# Minibinder design against CysQ

The target was the bacterial 3'(2'),5'-bisphosphate nucleotidase CysQ.

Target sequence: MTPTPTLLSQEDIIYLLETARLAGAEILAVYHNASLFNAVDYKADDSPLTIADQRAHLLIEKRLQQRFPHIPILSEEGSHIPYAERQHWSRCWLVDPLDGTKEFIKRNGEFTVNIALIEQGKTQWGVIYVPDGEVLYWGGAAYGAFKQAGGVEVQKLQVSNKEQDLIAVGSRSHSGEEDEAILKQYPIKDFVSSGSSIKFCLVAEGAADLYYRGKPTMEWDTAAGQAIVEGAGGQVLMGDKPMRYNRENLRNGSFMCKGF

Starting binder: MLSKEELIEEFFKIFFRKWREYKRENGEELSEEQSKKSQEYVLHSALIEFRAQQGLSEEEYEEVLDEILEIFEEFIDEELNQ

This is the structural model for those sequences.
């Protein structure tokens, strides 16, 4: 057994960022194929969403296996792995190849690629890539948090640390009564909407201050966002504790993402 | 030309037909999470067929799409939260 370092090297990070970009390119190739979205082949078995999601998954899986052959992968598009096996993993990847299916279908650009490294049930590092606009976000508590848009200068991120006049971010769909009741406990000044895991990135960069999610999510929906928020000095809480990963039940409870 | 409500009704006829066909091929082995993802795939396939069968322009499609997605999301949320 080769020793497993606790931190990713700079070369590992470059590889992972490229993996996210390449997966995003697979998604964009489908997304920009207007004939597929307007096609008269209504009898085809696979939708553009299906094609994009599957291609991104296969690319990510291949690249992670090539560079990190000893770290198992939990992916939304991957095979089921029973807890009896995965409970013994010290590290794993959590992958959501394409988050934001409504955003993909609506063509508003707010869908993402998500890759996270989990160690001992805690987020270590993550990347979120927004293919439409070519925006990368990445980081973790031991690394800091960063953003790069369109190959421009890398920006270090920090949460707002505001305690008043908060900006809440939520999904573009209707928020539930539970969400509203929870948010009333905070001094909210404004509410903004965004799709997919981009909401975590807005908190990480200080553009929003909190994001509450009462409806169910899966671990691969939140892990990369949590890593990035933690790298920016924020937190993602399920109850009063940081959310943990590789649980027996991969379904998350309600959570609060805080930039303060 | 069909009303917005009639177009939405026609969409869901296509969706439920495709969803029944999908379930017939895949049985009852899906977890709740797999079922949600599969329904999203079927949703997009049904939207493509719906648009083609109705002969909708981009503008006509956009007028009904947001409402279809909103109804679908409420339907899926109710099914998964039970």
């Amino acid at each position: 057994m080769t020793p497993t370092p606790t931190l990713l090297s700079q070369e590992d990070i470059i590889y992972l960022l490229e993996t996210a970009r390449l997966a995003g390119a697979e998604i964009l190739a489908v997304y920009h194929n207007a004939s597929l979205f307007n096609a008269v082949d209504y009898k085809a078995d696979d939708s553009p969403l299906t094609i994009a999601d599957q291609r991104a998954h296969l690319l990510i899986e291949k690249r992670l296996q090539q560079r990190f052959p000893h770290i198992p992968i939990l992916s939304e598009e991957g095979s089921h792995i029973p807890y009896a096996e995965r409970q013994h993993w010290s590290r794993c990847w959590l992958v959501d190849p394409l988050d934001g299916t409504k955003e993909f279908i609506k063509r508003n650009g707010e869908f993402t690629v998500n890759i996270a490294l989990i160690e001992q049930g805690k987020t270590q590092w993550g990347v979120i890539y927004v293919p439409d606009g070519e925006v990368l976000y990445w980081g973790g508590a031991a690394y800091g948090a960063f953003k790069q848009a369109g190959g421009v200068e890398v920006q270090k991120l920090q949460v707002s640390n505001k305690e008043q006049d908060l900006i809440a971010v939520g999904s573009r769909s209707h928020s539930g009564e539970e969400d509203e009741a929870i948010l009333k406990q905070y001094p909210i000044k404004d509410f903004v909407s965004s799709g997919s895991s981009i909401k975590f990135c807005l908190v990480a960069e200080g553009a929003a201050d909190l994001y509450y999610r009462g409806k169910p999510t899966m671990e691969w929906d939140t892990a990369a966002g949590q890593a990035i928020v933690e790298g920016a000095g924020g937190q993602v809480l399920m109850g009063d504790k940081p959310m943990r990963y590789n649980r027996e039940n991969l379904r998350n409870g309600s959570f609060m993402c805080k930039g303060f | 030309m069909l009303s917005k409500e009639e177009l939405i009704e026609e969409f869901f006829k296509i969706f439920f037909r495709k969803w029944r066909e999908y379930k017939r091929e895949n049985g009852e082995e899906l977890s709740e999470e797999q079922s949600k993802k599969s329904q999203e795939y079927v949703l997009h396939s049904a939207l493509i067929e719906f648009r083609a069968q109705q002969g909708l322009s981009e503008e006509e499609y956009e007028e009904v799409l947001d409402e279809i997605l909103e109804i679908f999301e409420e339907f899926i949320d109710e099914e998964l939260n039970q």

All structures and binding changes described here were computational predictions, not laboratory measurements.

## Trial 1: K37N, A52I, Q53V

In the binder's second helix, K37 formed salt bridges with target D53 and E76, A52 touched target V40, and Q53 grazed target Y42. Predicted affinity decreased, and the starting design remained the baseline. N37 hydrogen-bonded to target E77, I52 still met V40, and V53 made no lasting contact. Losing a positive charge among acidic residues probably hurt, though the substitutions were not tested separately.

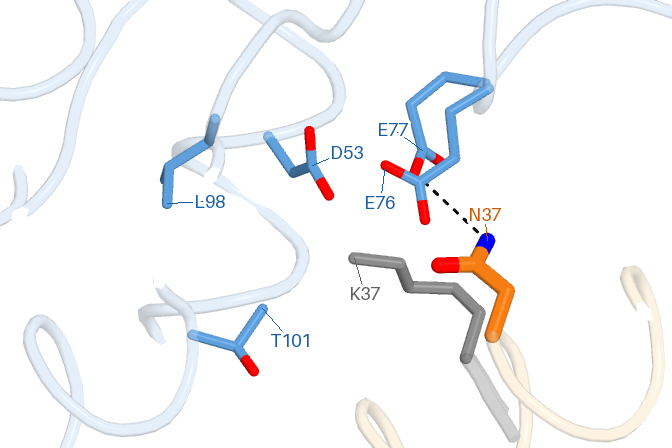
K37N near target D53, E76 and E77, with the old side chain gray, the new one orange and target residues blue. Each close-up shows one of several predicted models, with close polar atoms joined by dashes; only those that persist from model to model count as bonds in the text.

## Trial 2: N81W

Binder N81, at the end of helix 3, brushed target P216 and R251. Predicted affinity was essentially unchanged, so the baseline stood. Tryptophan rested on P216, perhaps too peripheral a contact to matter.

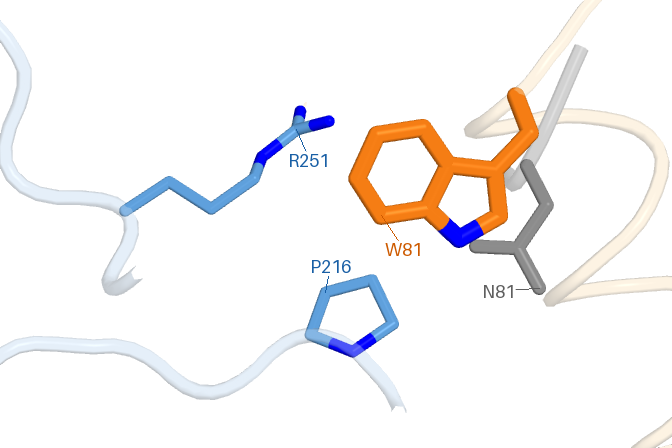
N81W beside target P216 and R251.

## Trial 3: E33D

Binder E33, in helix 2, lay against target M218. The modelled interaction stayed about as strong, and the substitution was dropped. The shorter aspartate touched both M218 and target W220, suggesting that reaching W220 was not enough by itself.

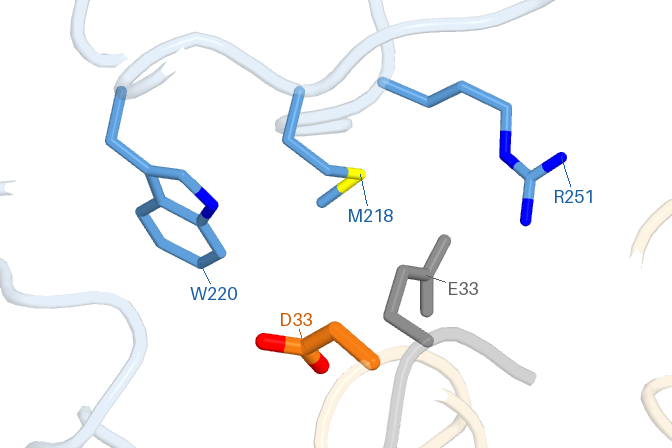
E33D with target M218, W220 and R251.

## Trial 4: Y41H

Binder Y41, in helix 2, packed against target L49, T50 and D53 and hydrogen-bonded to D53 and E77. Predicted affinity held level, leaving the baseline in place. Histidine kept both hydrogen bonds and the L49 and T50 packing, which probably let it stand in for tyrosine.

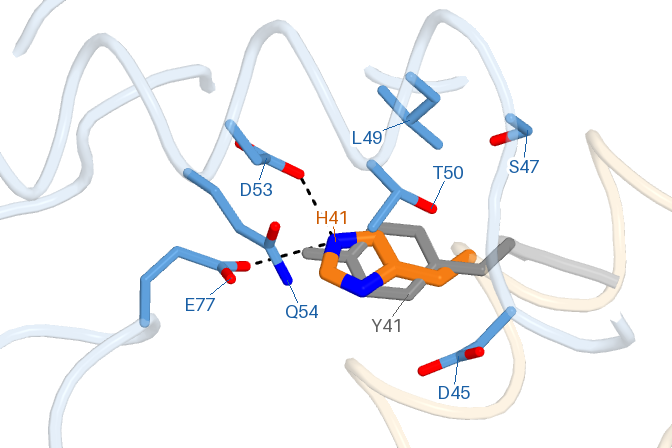
Y41H among target L49, T50, D53 and E77.

## Trial 5: L65Y, E73D, D77E

Along binder helix 3, L65 touched target K106, E73 paired with target K102 and hydrogen-bonded to S173, and D77 paired with target K215. Predicted affinity was much lower, and the variant was discarded. It could not be placed reliably on the target, leaving the cause unclear. Both acids kept their charge, so altered reach or the bulkier tyrosine may have been responsible.

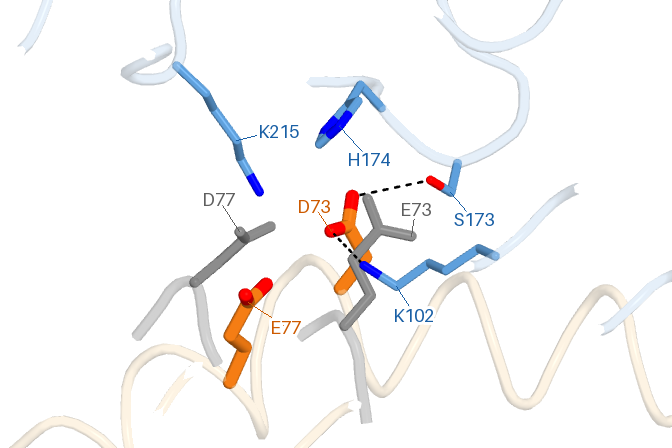
E73D and D77E with target K102, S173 and K215.

## Trial 6: E33K, E40H, L47Y

These helix 2 positions met target M218 (E33), T101 (E40, with a hydrogen bond) and I105 (L47). The modelled interaction got weaker, so none was kept. K33 moved to the target backbone at S75, E76 and G78, H40 retained the T101 bond, and Y47 had no consistent partner. Binder D77 also lost its salt bridge to target K215. The losses may have outweighed lysine's new hydrogen bonds.

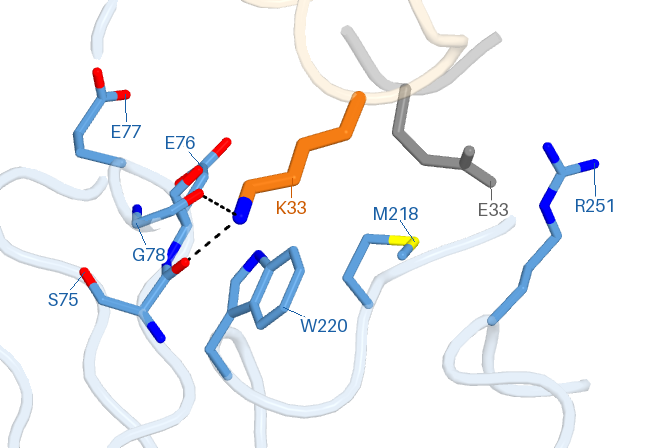
E33K with target S75, E76, G78, M218 and W220.

## Trial 7: Y22W, E29G, E33H

Binder Y22 in helix 1 and E29 in the following loop had no persistent target contacts, while E33 touched target M218. Predicted affinity increased, and this variant became the baseline. W22 reached target A44, H33 packed against M218 and W220, and G29 made no steady contact. Added ring packing, a more flexible loop or less negative charge could each have helped, but none was isolated.

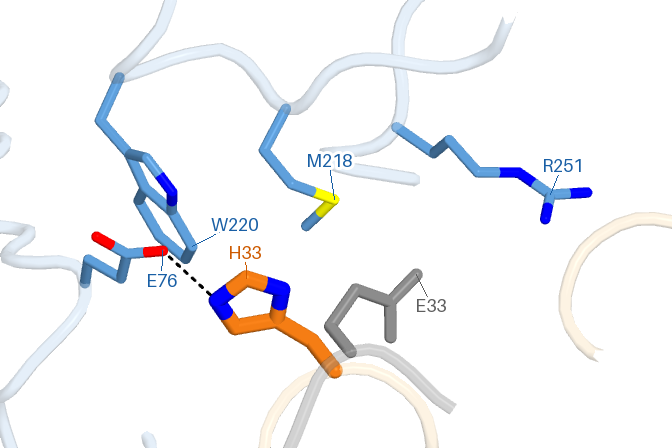
E33H beside target M218 and W220.

## Trial 8: E40G, Y41L, H44R

In helix 2, E40 touched target T101 and Y41 bonded to target D53 and E77. Binder H44 nestled among target F37, P48, L49, F104 and I105, hydrogen-bonding to the L49 backbone. Predicted affinity fell sharply, and the baseline was retained. No dependable complex emerged. Plausibly, glycine destabilized the helix, leucine gave up hydrogen bonds, or arginine fitted the largely nonpolar pocket poorly.

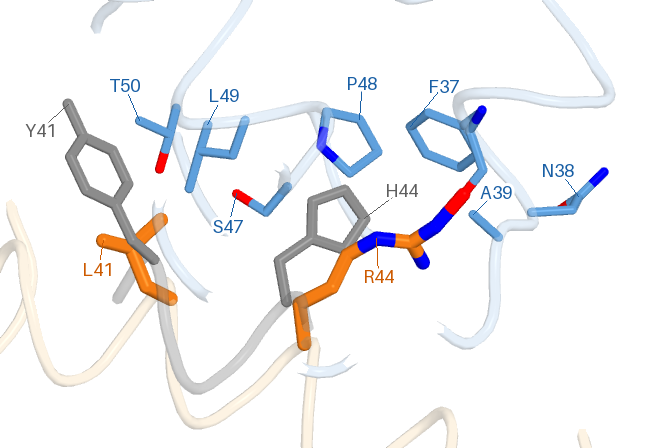
H44R and Y41L with target F37, P48, L49 and T50.

## Trial 9: E32N, Y41F, E73D

Binder E32 barely reached target R251, Y41 hydrogen-bonded to target D53 and E77, and E73 engaged target K102 and S173. The result was a weaker modelled interaction, and the baseline stayed. N32 made no stable contact, F41 kept its packing without the hydrogen bonds, and D73 held K102 but lost S173. The missing polar contacts were a likely cause, consistent with the tolerance for histidine at position 41.

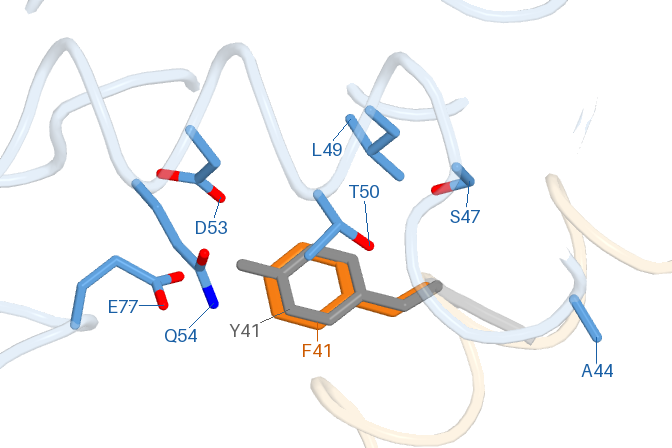
Y41F with target L49, T50, D53 and E77.

## Trial 10: E49W

Binder E49, in helix 2, only skimmed target V40. Predicted affinity was higher, and W49 joined the baseline. Tryptophan packed against target V40 and Y42, and binder L69 gained contact with target I105, although two packing contacts elsewhere disappeared. A broad aromatic ring probably suited this nonpolar patch better than a carboxylate.

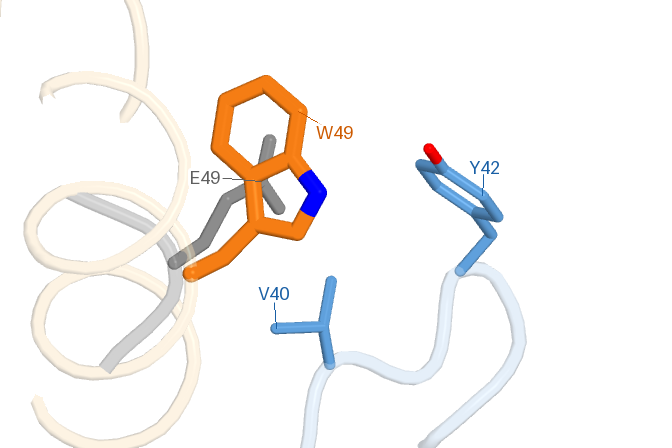
E49W beside target V40 and Y42.

## Trial 11: N81W

In the updated baseline, N81 had no regular target partner. Substituting it made little difference to predicted affinity, so asparagine stayed. As in trial 2, tryptophan lay on target P216, apparently adding little at the binder's tip.

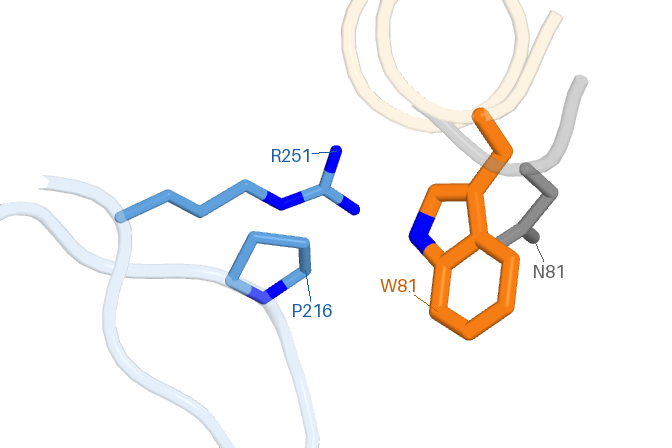
N81W near target P216 and R251.

## Trial 12: E32Y, E40N, L65F

Binder E32 formed a salt bridge with target R251, E40 hydrogen-bonded to target T101, and L65 touched target K106. The modelled interaction became far weaker, and the variant was set aside. Y32 merely packed against R251, N40 scarcely reached T101, and F65 met target I105 and K106 while binder L69 lost I105. The extra aromatic packing seemingly could not replace the lost polar contacts.

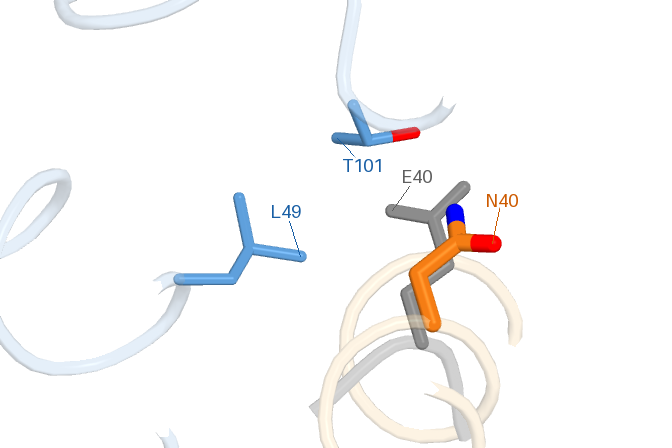
E40N with target L49 and T101.

## Trial 13: E32I, L47K, A52F

In helix 2, E32 paired with target R251, while L47 and A52 lightly touched target I105 and V40, respectively. A large decrease in predicted affinity ruled out this combination. Its position on the target was uncertain. Possible causes included the lost salt bridge, a charge beside I105 and crowding by phenylalanine.

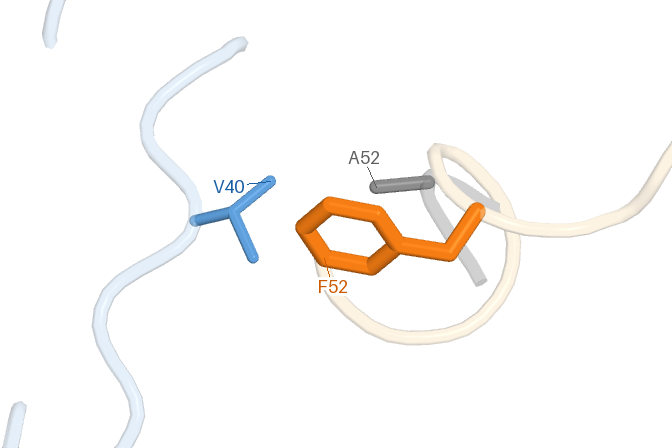
A52F near target V40, overlaid on the baseline's pose.

## Trial 14: K37R

Binder K37 formed salt bridges with target D53 and E76. Predicted affinity barely moved, and lysine was retained. Arginine paired with target D53 and E77 and hydrogen-bonded to T101 and the L98 backbone. Either positive side chain appeared to suit this acidic site.

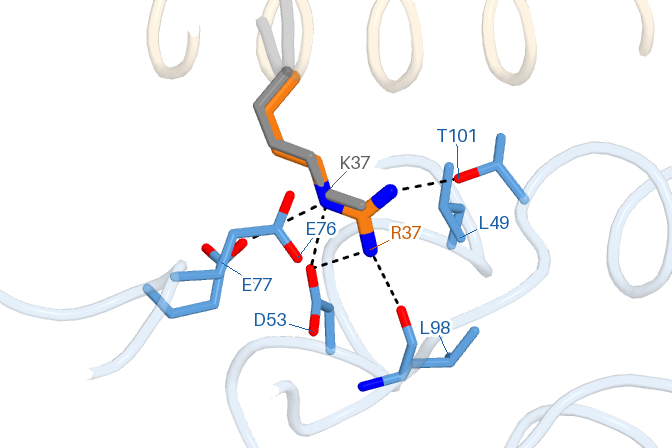
K37R among target D53, E76, E77, L98 and T101.

## Trial 15: Y41W, L43K, E73L

Binder Y41 bonded to target D53 and E77, L43 grazed target I105, and E73 engaged target K102, K215 and S173. The modelled interaction weakened greatly, and the baseline stood. No trustworthy binding arrangement was found. Tryptophan may have been too large, and leucine could not form E73's salt bridges, but individual effects remained unknown.

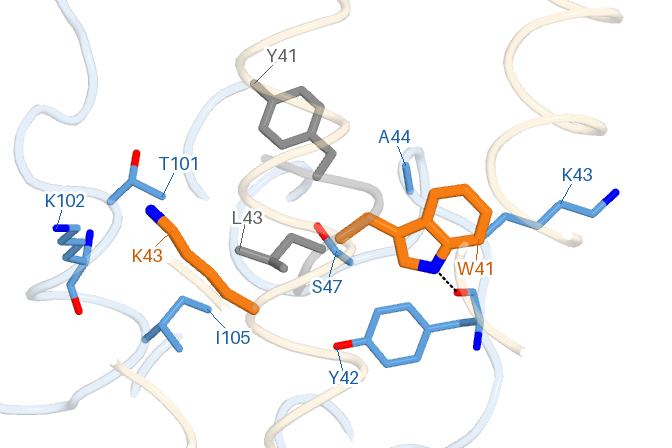
Y41W and L43K with target Y42, S47, T101 and I105.

## Final design

The best design came from trial 10 and carried Y22W, E29G, E33H and E49W. Its predicted affinity was much higher than the starting binder's.

Final sequence: MLSKEELIEEFFKIFFRKWREWKRENGEGLSEHQSKKSQEYVLHSALIWFRAQQGLSEEEYEEVLDEILEIFEEFIDEELNQ

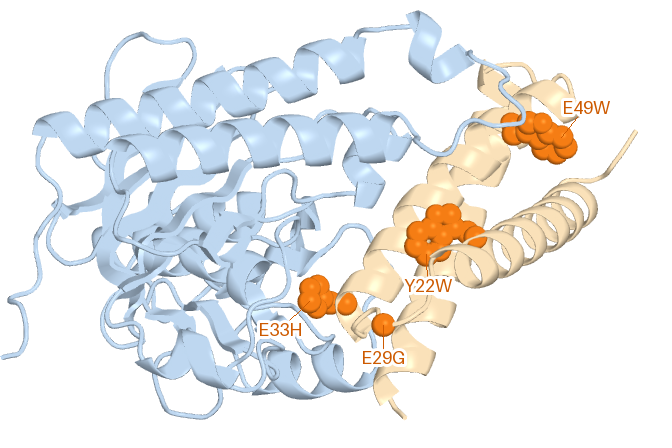
The final complex, with the target pale blue, the binder pale orange and substituted side chains as orange spheres.

## What the predictions favored

Binder helix 2 carried much of the modelled interface, with H44 in the nonpolar pocket, I48 on target F37 and P48, and E40 on target T101. The predictions favored lysine or arginine at position 37 and a hydrogen-bonding ring, tyrosine or histidine, at 41, both facing the target's acidic patch. Tryptophan at 49, against target V40 and Y42, was the only individually demonstrated gain. W22, G29 and H33 helped as a set.

Elsewhere, binder acids E32, D66, E73 and D77 complemented target R251, K106, K102 and K215, supported by packing from L65 and L69. The predictions argued against stripping these charge pairs or the hydrogen bonds at 40 and 41, or replacing H44 with arginine, although all of that evidence came from combined substitutions. Extra bulk at position 81 offered no clear predicted benefit.